Researcher: The target is a nucleotidyltransferase with this sequence: MTDDRMYLQDILDRFSRIEVYTKGGKTEFLQSSLIQDGVIRCFEVIGEAVKLLSPELRQTYSDIPWRRIAGFRDVLIHNYAGINLEEVWNVVEYNLPDLKSKIVQILSK

The starting design is a 93-residue minibinder: SKEKEKKIKEKTREKAKEFNTIFIRFLMGKDKLPNEELIKKEARKMSKLVKSMTAEEIEKLFKEADEKDDYDEFTDLIVKKIEEDVKKEVLAQ

Here is the predicted structure of the unmutated complex.
């Protein structure tokens, strides 16, 4: 229980870092290996933190796709052959804002 | 030969990237299909990348990975099969 809030804070902090890294938009992201590496590392840390959350917390907030977030990290770590960076950008643009908002709501309790 | 090894690496990378695209869209996409139907749909796409496996074989492994909440073995196997298929194709040329 007490560890869950620490992991949730880690997740939130890394979502916020991704937002900072990607302020310049899609074109800059696709052209900068530095930004790409930073974003991917953040998603790896996020997925690791999700795996450490208690089953009870994950069940309480089951509208968050915890398994799929952890699976995304698995793809990023085991991707010897390369990643479609357009799809990573789609996660940043279309998934991240809602996920971040939900984490903030959990932490505000 | 080193030229064939380079060609194998390049083609494997291209197909594995396509597999990863399908898989990321499954994980993070907003498709509203029931989970079982989505796995079946994506397994069919994956079978076009892995000539040595049927869609039904991929679907079975994919469902097992999804039930375990752990895709590491599934993704490793698919990438290995892609590499094996590419090796056979390039070495037969």
């Amino acid at each position: 229980m007490t560890d869950d809030r620490m992991y949730l804070q880690d997740i939130l902090d890394r979502f916020s870092r991704i937002e900072v890294y990607t302020k310049g938009g899609k074109t800059e992201f696709l052209q900068s290996s530095l930004i790409q590496d930073g974003v991917i590392r953040c998603f790896e840390v996020i997925g690791e933190a999700v795996k450490l959350l208690s089953p009870e917390l994950r069940q309480t907030y089951s509208d968050i796709p915890w398994r799929r977030i952890a699976g995304f990290r698995d793809v990023l770590i085991h991707n010897y052959a390369g990643i479609n960076l357009e799809e990573v950008w789609n996660v940043v643009e279309y998934n991240l804002p809602d996920l971040k908002s939900k984490i903030v709501q959990i932490l505000s309790k | 030969s080193k030229e064939k090894e380079k060609k194998i690496k390049e083609k494997t990378r291209e197909k594995a990237k396509e597999f990863n695209t399908i898989f990321i869209r499954f994980l993070m996409g907003k498709d509203k299909l029931p989970n079982e139907e989505l796995i079946k749909k994506e397994a069919r796409k994956m079978s076009k990348l892995v000539k040595s496996m049927t869609a039904e074989e991929i679907e079975k492994l994919f469902k097992e990975a999804d039930e375990k909440d752990d895709y590491d073995e599934f993704t490793d196997l698919i990438v290995k099969k892609i590499e094996e298929d590419v090796k056979k194709e390039v070495l037969a040329q």

Modeller: Every structure and binding outcome here comes from computation, not from experiment.

Researcher: The first trial gives the binder serine in place of Asn20 in helix 1 and threonine in place of Asp72 in helix 4. Asn20 rests on target Val75 and hydrogen-bonds to Asn79 and the Gly82 backbone. Asp72 hydrogen-bonds to target His78, close to Asp74. What happens?

Modeller: The pair is predicted to bind better and becomes the current lead. Ser20 hydrogen-bonds to the target backbone at Gly82 and Asn84, while Thr72 lies against target His78. Removing a negative charge beside target Asp74 plausibly helps, but neither change can be credited alone.

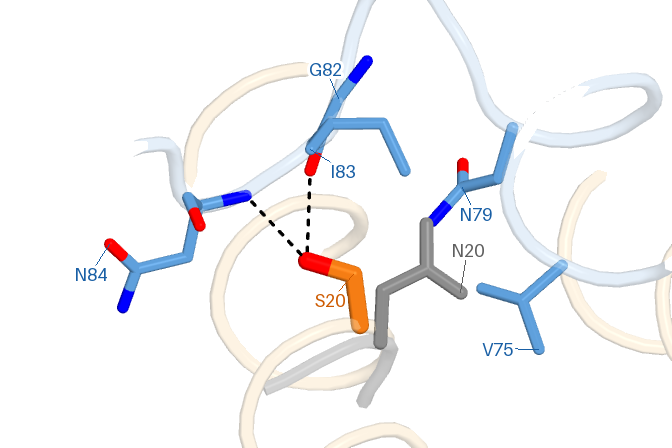
Serine (orange) in place of binder Asn20 (gray), with target Val75, Asn79, Gly82 and Asn84 in blue. Each close-up shows one of several predicted models, with close polar atoms joined by dashes; the text goes by what most predictions agree on, which may be fewer bonds.

Researcher: What about arginine in place of Lys17 with asparagine in place of Phe26, both in helix 1? Lys17 touches target Gly82 and Asn84; Phe26 meets target Arg68 through packing and a backbone hydrogen bond.

Modeller: That comes out behind the current lead. Arg17 keeps both neighbours, but Asn26 only grazes Arg68, and binder Ser20 loses its bond to Asn84. The missing aromatic ring may be responsible, though the trial cannot separate the changes.

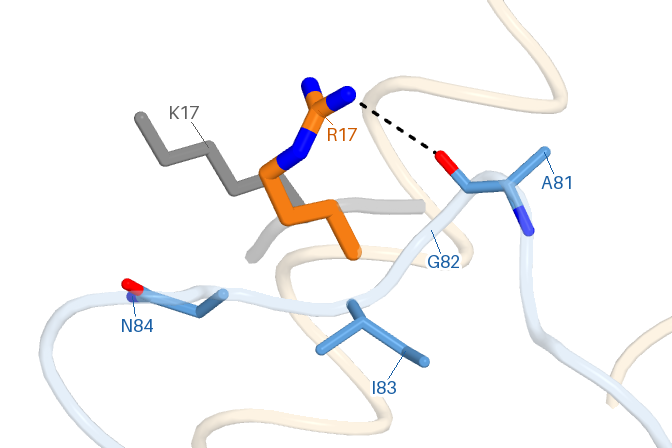
Arginine in place of binder Lys17, beside target Gly82, Ile83 and Asn84.

Researcher: And methionine alone in place of Lys17, which lies against that target loop and shares a backbone hydrogen bond with its Gly82?

Modeller: It ranks about level, so the lysine stays. Met17 retains only the packing against target Asn84, suggesting that the positive charge contributes little.

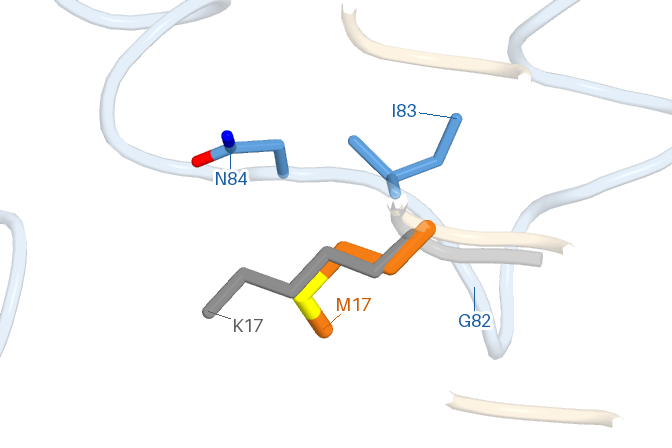
Methionine in place of binder Lys17, with target Gly82, Ile83 and Asn84.

Researcher: Arg25 in helix 1 lies along target Glu87 and forms a salt bridge with it. How does methionine in place of Arg25 fare?

Modeller: It is a predicted loss. Met25 still touches Glu87, but a neutral side chain cannot pair with the carboxylate, which is the likely cost. The binder also loses hydrogen bonds to the target backbone at Ala81 and Gly82.

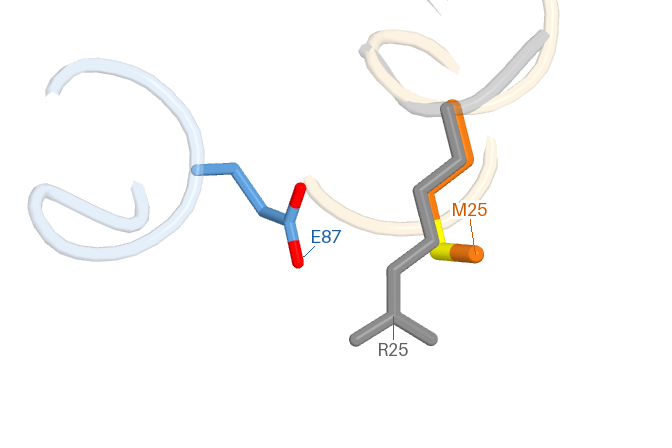
Methionine in place of binder Arg25, next to target Glu87.

Researcher: Take threonine in place of Ile24 in helix 1, with lysine in place of Leu38 in helix 2. Ile24 sits against target Phe72 and Glu87, while Leu38 scarcely reaches target Arg68.

Modeller: This variant ranks lower. Thr24 keeps the same partners, Lys38 brings a positive charge near Arg68, and hydrogen bonds to the target loop at Gly82 and Asn84 disappear. Either charge repulsion or a smaller, more polar group against Phe72 could explain it.

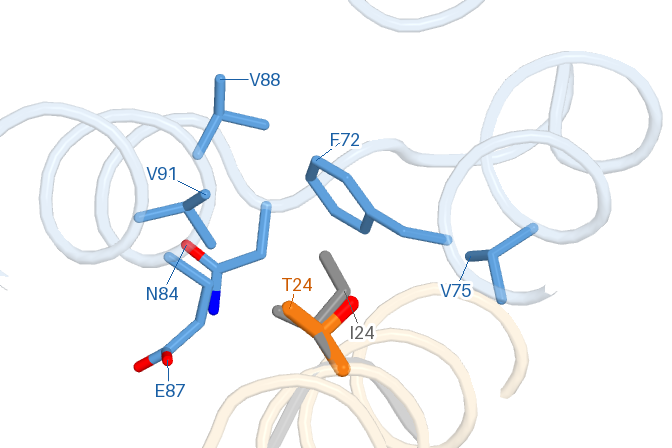
Threonine in place of binder Ile24, among target Phe72, Val75, Glu87 and Val91.

Researcher: Asp69, in the loop before helix 4, touches target Arg67 and makes a salt bridge to it. What does glycine in place of Asp69 do?

Modeller: The change is predicted to be helpful and joins the current lead. Gly69 only brushes target Arg67 and Ala70, and the salt bridge is gone, so the contacts do not explain the gain. Glycine's backbone freedom might let the loop settle more comfortably.

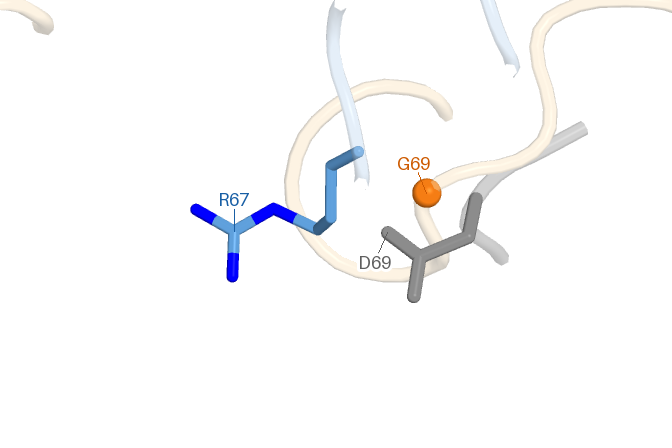
Glycine in place of binder Asp69, near target Arg67.

Researcher: What of threonine in place of Phe26, which leans on target Arg68 and hydrogen-bonds to it through the backbone?

Modeller: That design is predicted to bind worse. Thr26 hardly meets Arg68, and binder Leu27 loses contact with target Phe72. As with asparagine, a short polar side chain seems a poor substitute for the ring's broad surface.

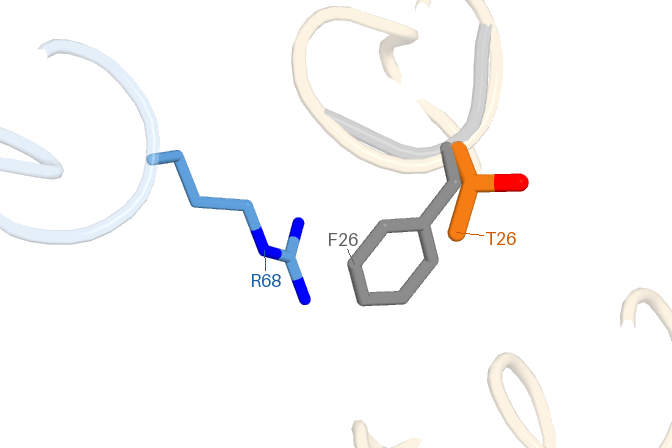
Threonine in place of binder Phe26, with target Arg68.

Researcher: Next is glutamate in place of Leu38 with leucine in place of Thr72. Leu38 skims target Arg68; Thr72 now hydrogen-bonds to target Asp74 as well as touching His78.

Modeller: Together they come out behind. Glu38 finds no stable partner, while Leu72 rests on target Asp74 and Ile77, without the hydrogen bond or the His78 contact. This polar patch may suit threonine better, but either change could be at fault.

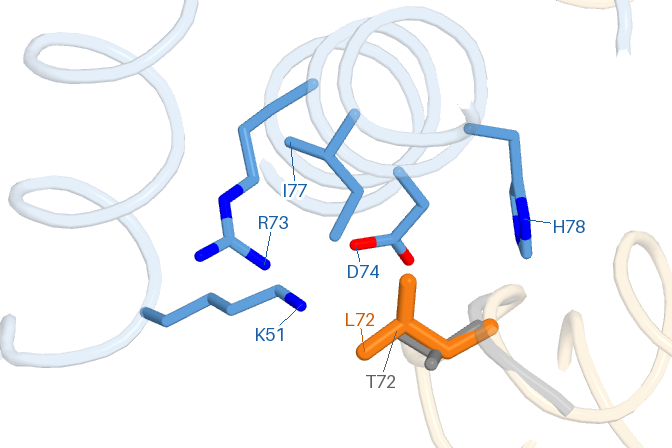
Leucine in place of binder Thr72, near target Asp74, Ile77 and His78.

Researcher: Phe23 in helix 1 sits against target Val75. How does methionine in place of Phe23 compare?

Modeller: It is a large predicted gain and becomes part of the current lead. Met23 still meets Val75, while binder Ala16 gains packing against target Gly82, and binder Lys17 against Gly82 and Ile83. A flexible hydrophobic chain may let helix 1 seat more closely than the rigid ring allows.

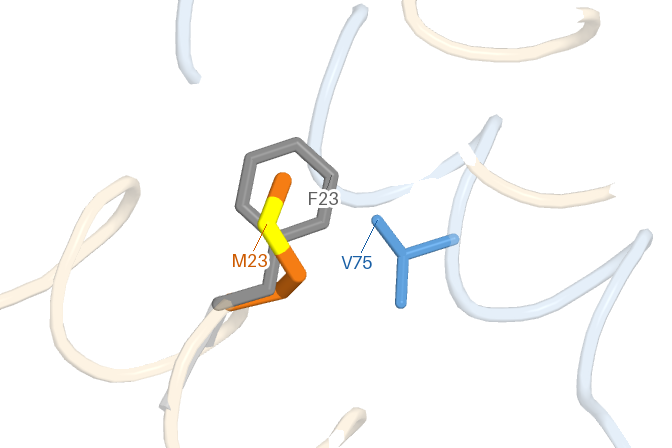
Methionine in place of binder Phe23, beside target Val75.

Researcher: With Lys17 now touching target Gly82, Ile83 and Asn84, what follows from glutamate in place of Lys17?

Modeller: The ranking hardly moves, and the change is not kept. Glu17 touches the same residues despite the reversed charge, so this contact probably depends more on placement than on electrostatics.

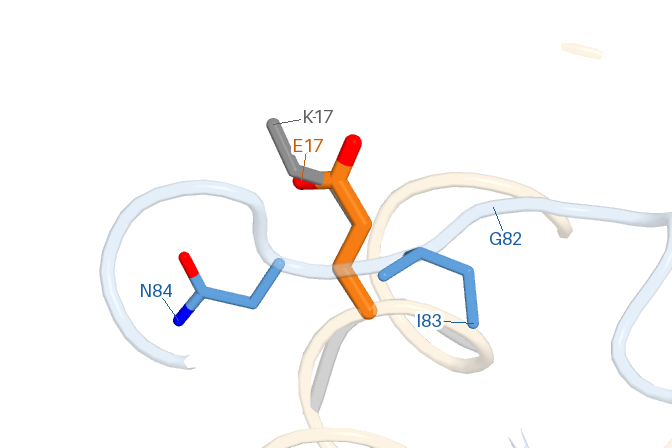
Glutamate in place of binder Lys17, with target Gly82, Ile83 and Asn84.

Researcher: In helix 3, the backbone of Asp66 hydrogen-bonds to target Arg67. What about glutamine in place of Asp66?

Modeller: It is predicted to be harmless, but does not displace the current lead. The bond persists, as expected for one made by the backbone, and binder Tyr71 gains packing against target Asp74 without evident benefit.

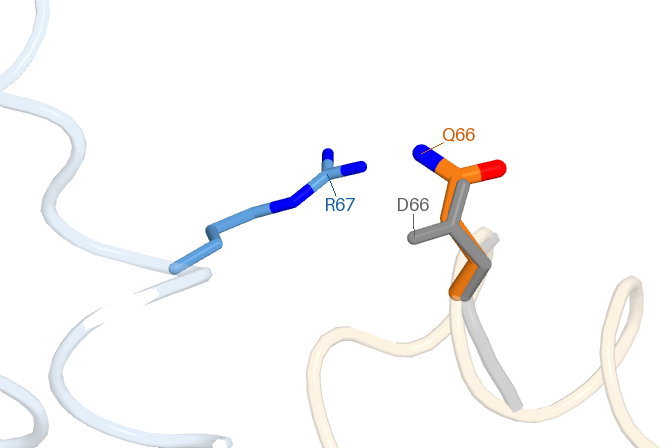
Glutamine in place of binder Asp66, near target Arg67.

Researcher: Its neighbour Glu67 also bonds to target Arg67 through the backbone. Does aspartate in place of Glu67 matter?

Modeller: The two designs come out about even, so glutamate stays. Asp67 makes only slight contact with Arg67, while binder Asp66 gains a salt bridge to it, perhaps compensating.

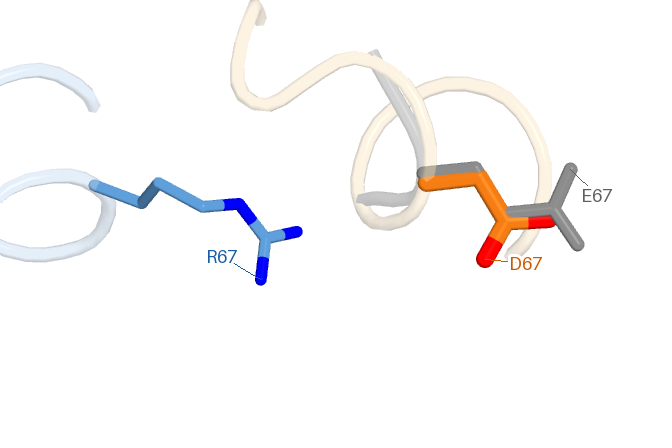
Aspartate in place of binder Glu67, with target Arg67.

Researcher: And aspartate in place of Lys68, a helix 3 residue that just grazes target Arg67?

Modeller: There is no clear predicted gain or loss, and the current lead stands. Asp68 has no lasting target contact, so it is probably too peripheral to benefit from the arginine's opposite charge.

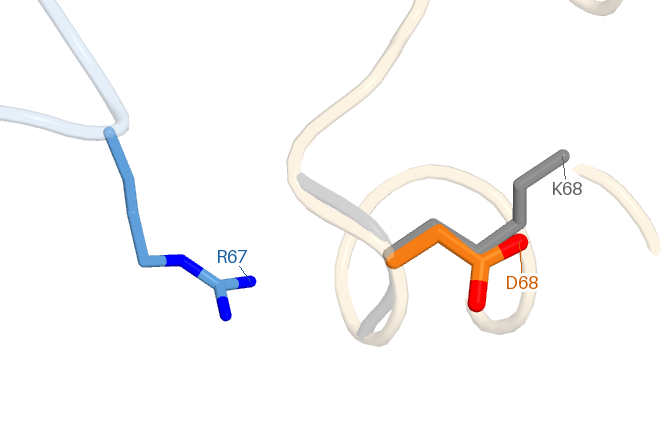
Aspartate in place of binder Lys68, shown with target Arg67.

Researcher: Arg13 in helix 1 lightly brushes target Ala81 and Gly82. How does lysine in place of Arg13 rank?

Modeller: About the same, and it is not carried forward. Lys13 makes equally faint contact, consistent with a charge-preserving change at the edge of the interface.

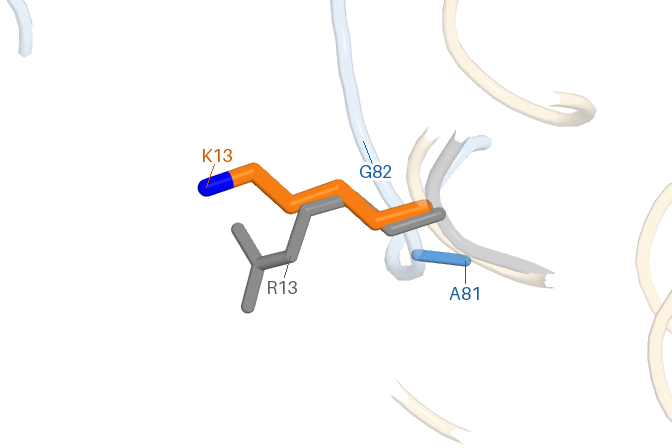
Lysine in place of binder Arg13, near target Ala81 and Gly82.

Researcher: What happens with lysine in place of Ile24, which rests against target Phe72 and Glu87?

Modeller: The design is predicted to bind far worse. No reliable bound arrangement emerges, so there are no new contacts to describe. The likely problem is burying a charge against Phe72, even with Glu87 nearby. The earlier threonine variant also fits a preference for a hydrophobic residue here.

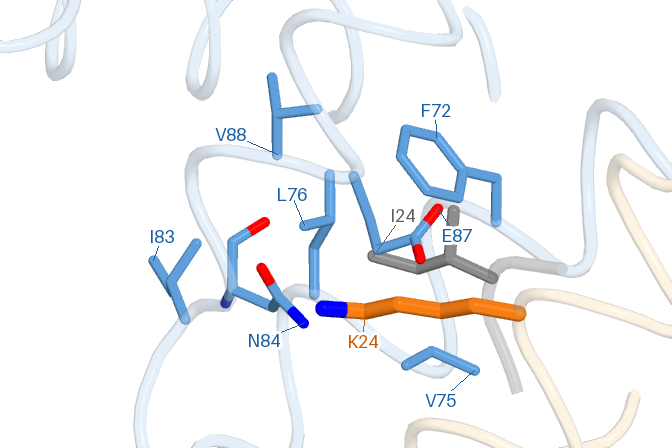
Lysine in place of binder Ile24, among target Phe72, Val75, Ile83 and Glu87.

Researcher: Consider alanine in place of Asp66, whose link to target Arg67 is that backbone hydrogen bond.

Modeller: It ranks alongside the current lead, which is retained. Ala66 makes the same bond. Taken with glutamine, this suggests that the side chain matters little.

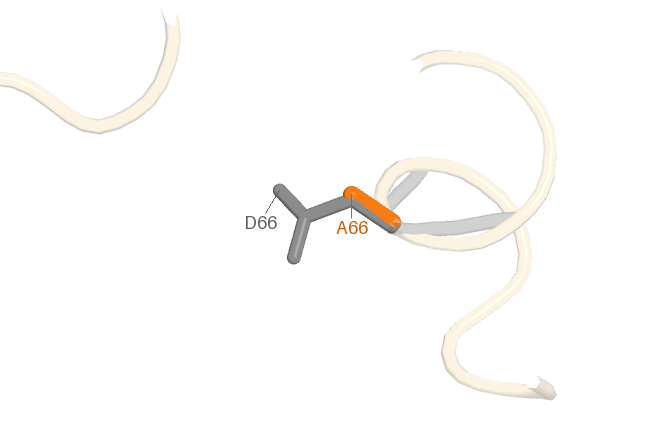
Alanine in place of binder Asp66, with no target residue close enough to draw.

Researcher: Met28 in helix 1 nestles among target Ile69, Phe72, Val91 and Asn95, with a backbone hydrogen bond to Asn95. What does leucine in place of Met28 do?

Modeller: Predicted binding is essentially unchanged, so methionine remains. Leu28 trades target Ile69 for Arg68 and keeps the other contacts, though some packing against target Gly82 and Ile83 is lost elsewhere. The pocket appears to accept either hydrophobic side chain.

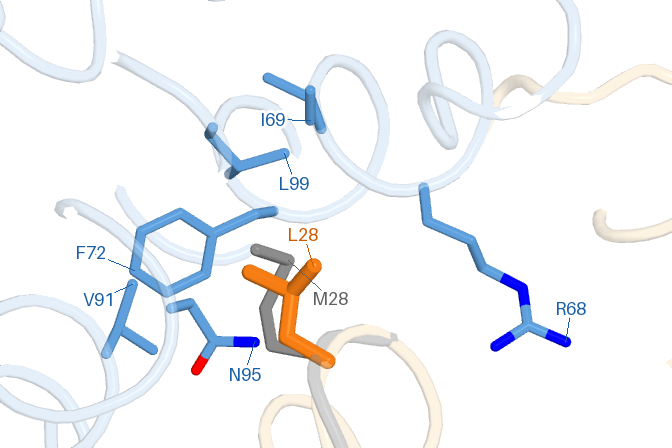
Leucine in place of binder Met28, among target Arg68, Ile69, Phe72, Val91 and Asn95.

Researcher: Ala16 in helix 1 touches target Gly82, and its backbone bonds to target Asn79. What about lysine in place of Ala16?

Modeller: It comes out level and is not adopted. Lys16 keeps the backbone bond but loses the Gly82 contact, while binder Lys17 loses packing against Gly82 and Ile83. Those contacts alone therefore seem unlikely to explain the gain from Met23.

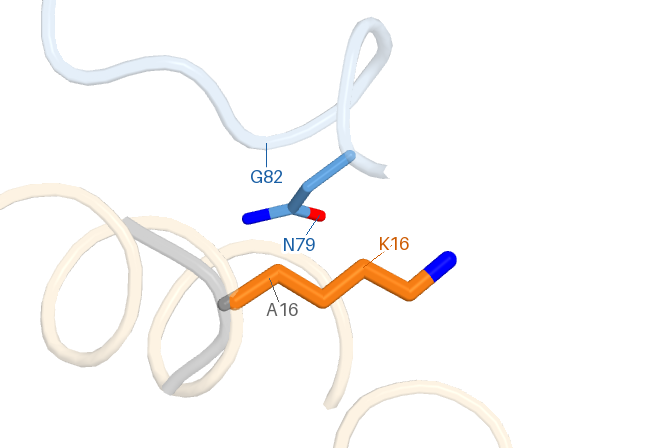
Lysine in place of binder Ala16, beside target Asn79 and Gly82.

Researcher: How about lysine in place of Thr21 with methionine in place of Phe26, both in helix 1? Thr21 hydrogen-bonds to target Asn84 and touches Glu87; Phe26 only skims target Arg68 in the current lead.

Modeller: The combination is predicted to be harmful. Lys21 lies against Asn84 and Glu87 without the hydrogen bond, and Met26 remains marginal to Arg68. Losing either the hydroxyl or the ring could account for it.

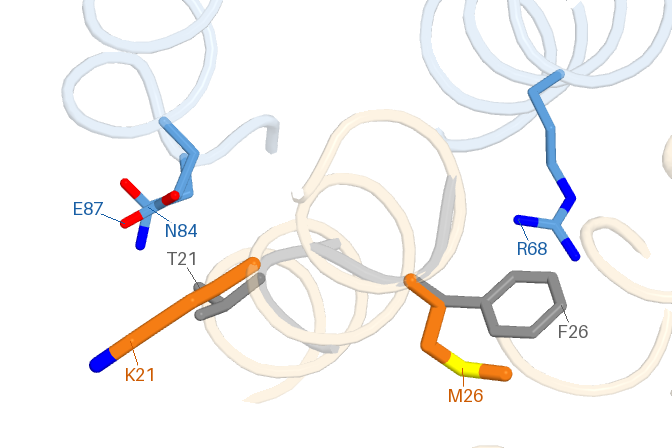
Lysine in place of binder Thr21 and methionine in place of binder Phe26, with target Arg68, Asn84 and Glu87.

Researcher: Which design is best overall?

Modeller: The one carrying Ser20, Met23, Gly69 and Thr72. It is predicted to bind far better than the start, with a confidently modelled interface: SKEKEKKIKEKTREKAKEFSTIMIRFLMGKDKLPNEELIKKEARKMSKLVKSMTAEEIEKLFKEADEKGDYTEFTDLIVKKIEEDVKKEVLAQ

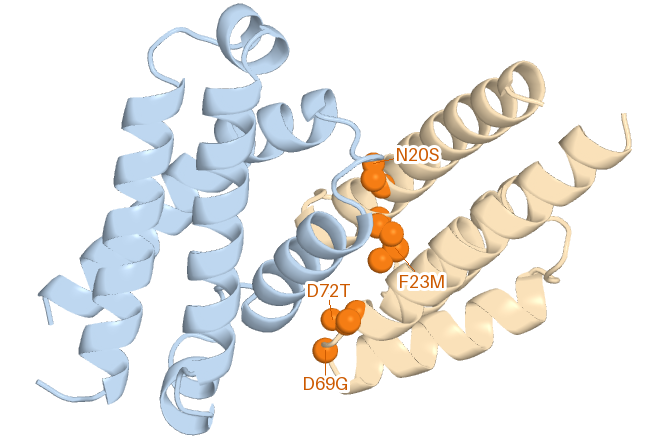
The whole final complex, with the target pale blue, the binder pale orange and side chains that differ from the start as orange spheres.

Researcher: What does this target want from a binder?

Modeller: The predictions favor a hydrophobic face on helix 1: methionine over phenylalanine at position 23 against target Val75, isoleucine at 24 against target Phe72, and methionine or leucine at 28 by target Phe72 and Val91. Beside that face, they favor Arg25 paired with target Glu87, and in the loop before helix 4, glycine at 69.

Small hydroxyl side chains appear to suit binder positions 20 and 21 by target Asn84, and 72 by target His78, although that evidence comes from paired changes. Binder positions 13, 16, 17 and 66 to 68 tolerate the substitutions tried.

Above all, the predictions argue against lysine at 24. They also disfavor removing the charge at 25 or putting a short polar residue at 26 and, less certainly, placing like charges beside target Arg68 or Asp74.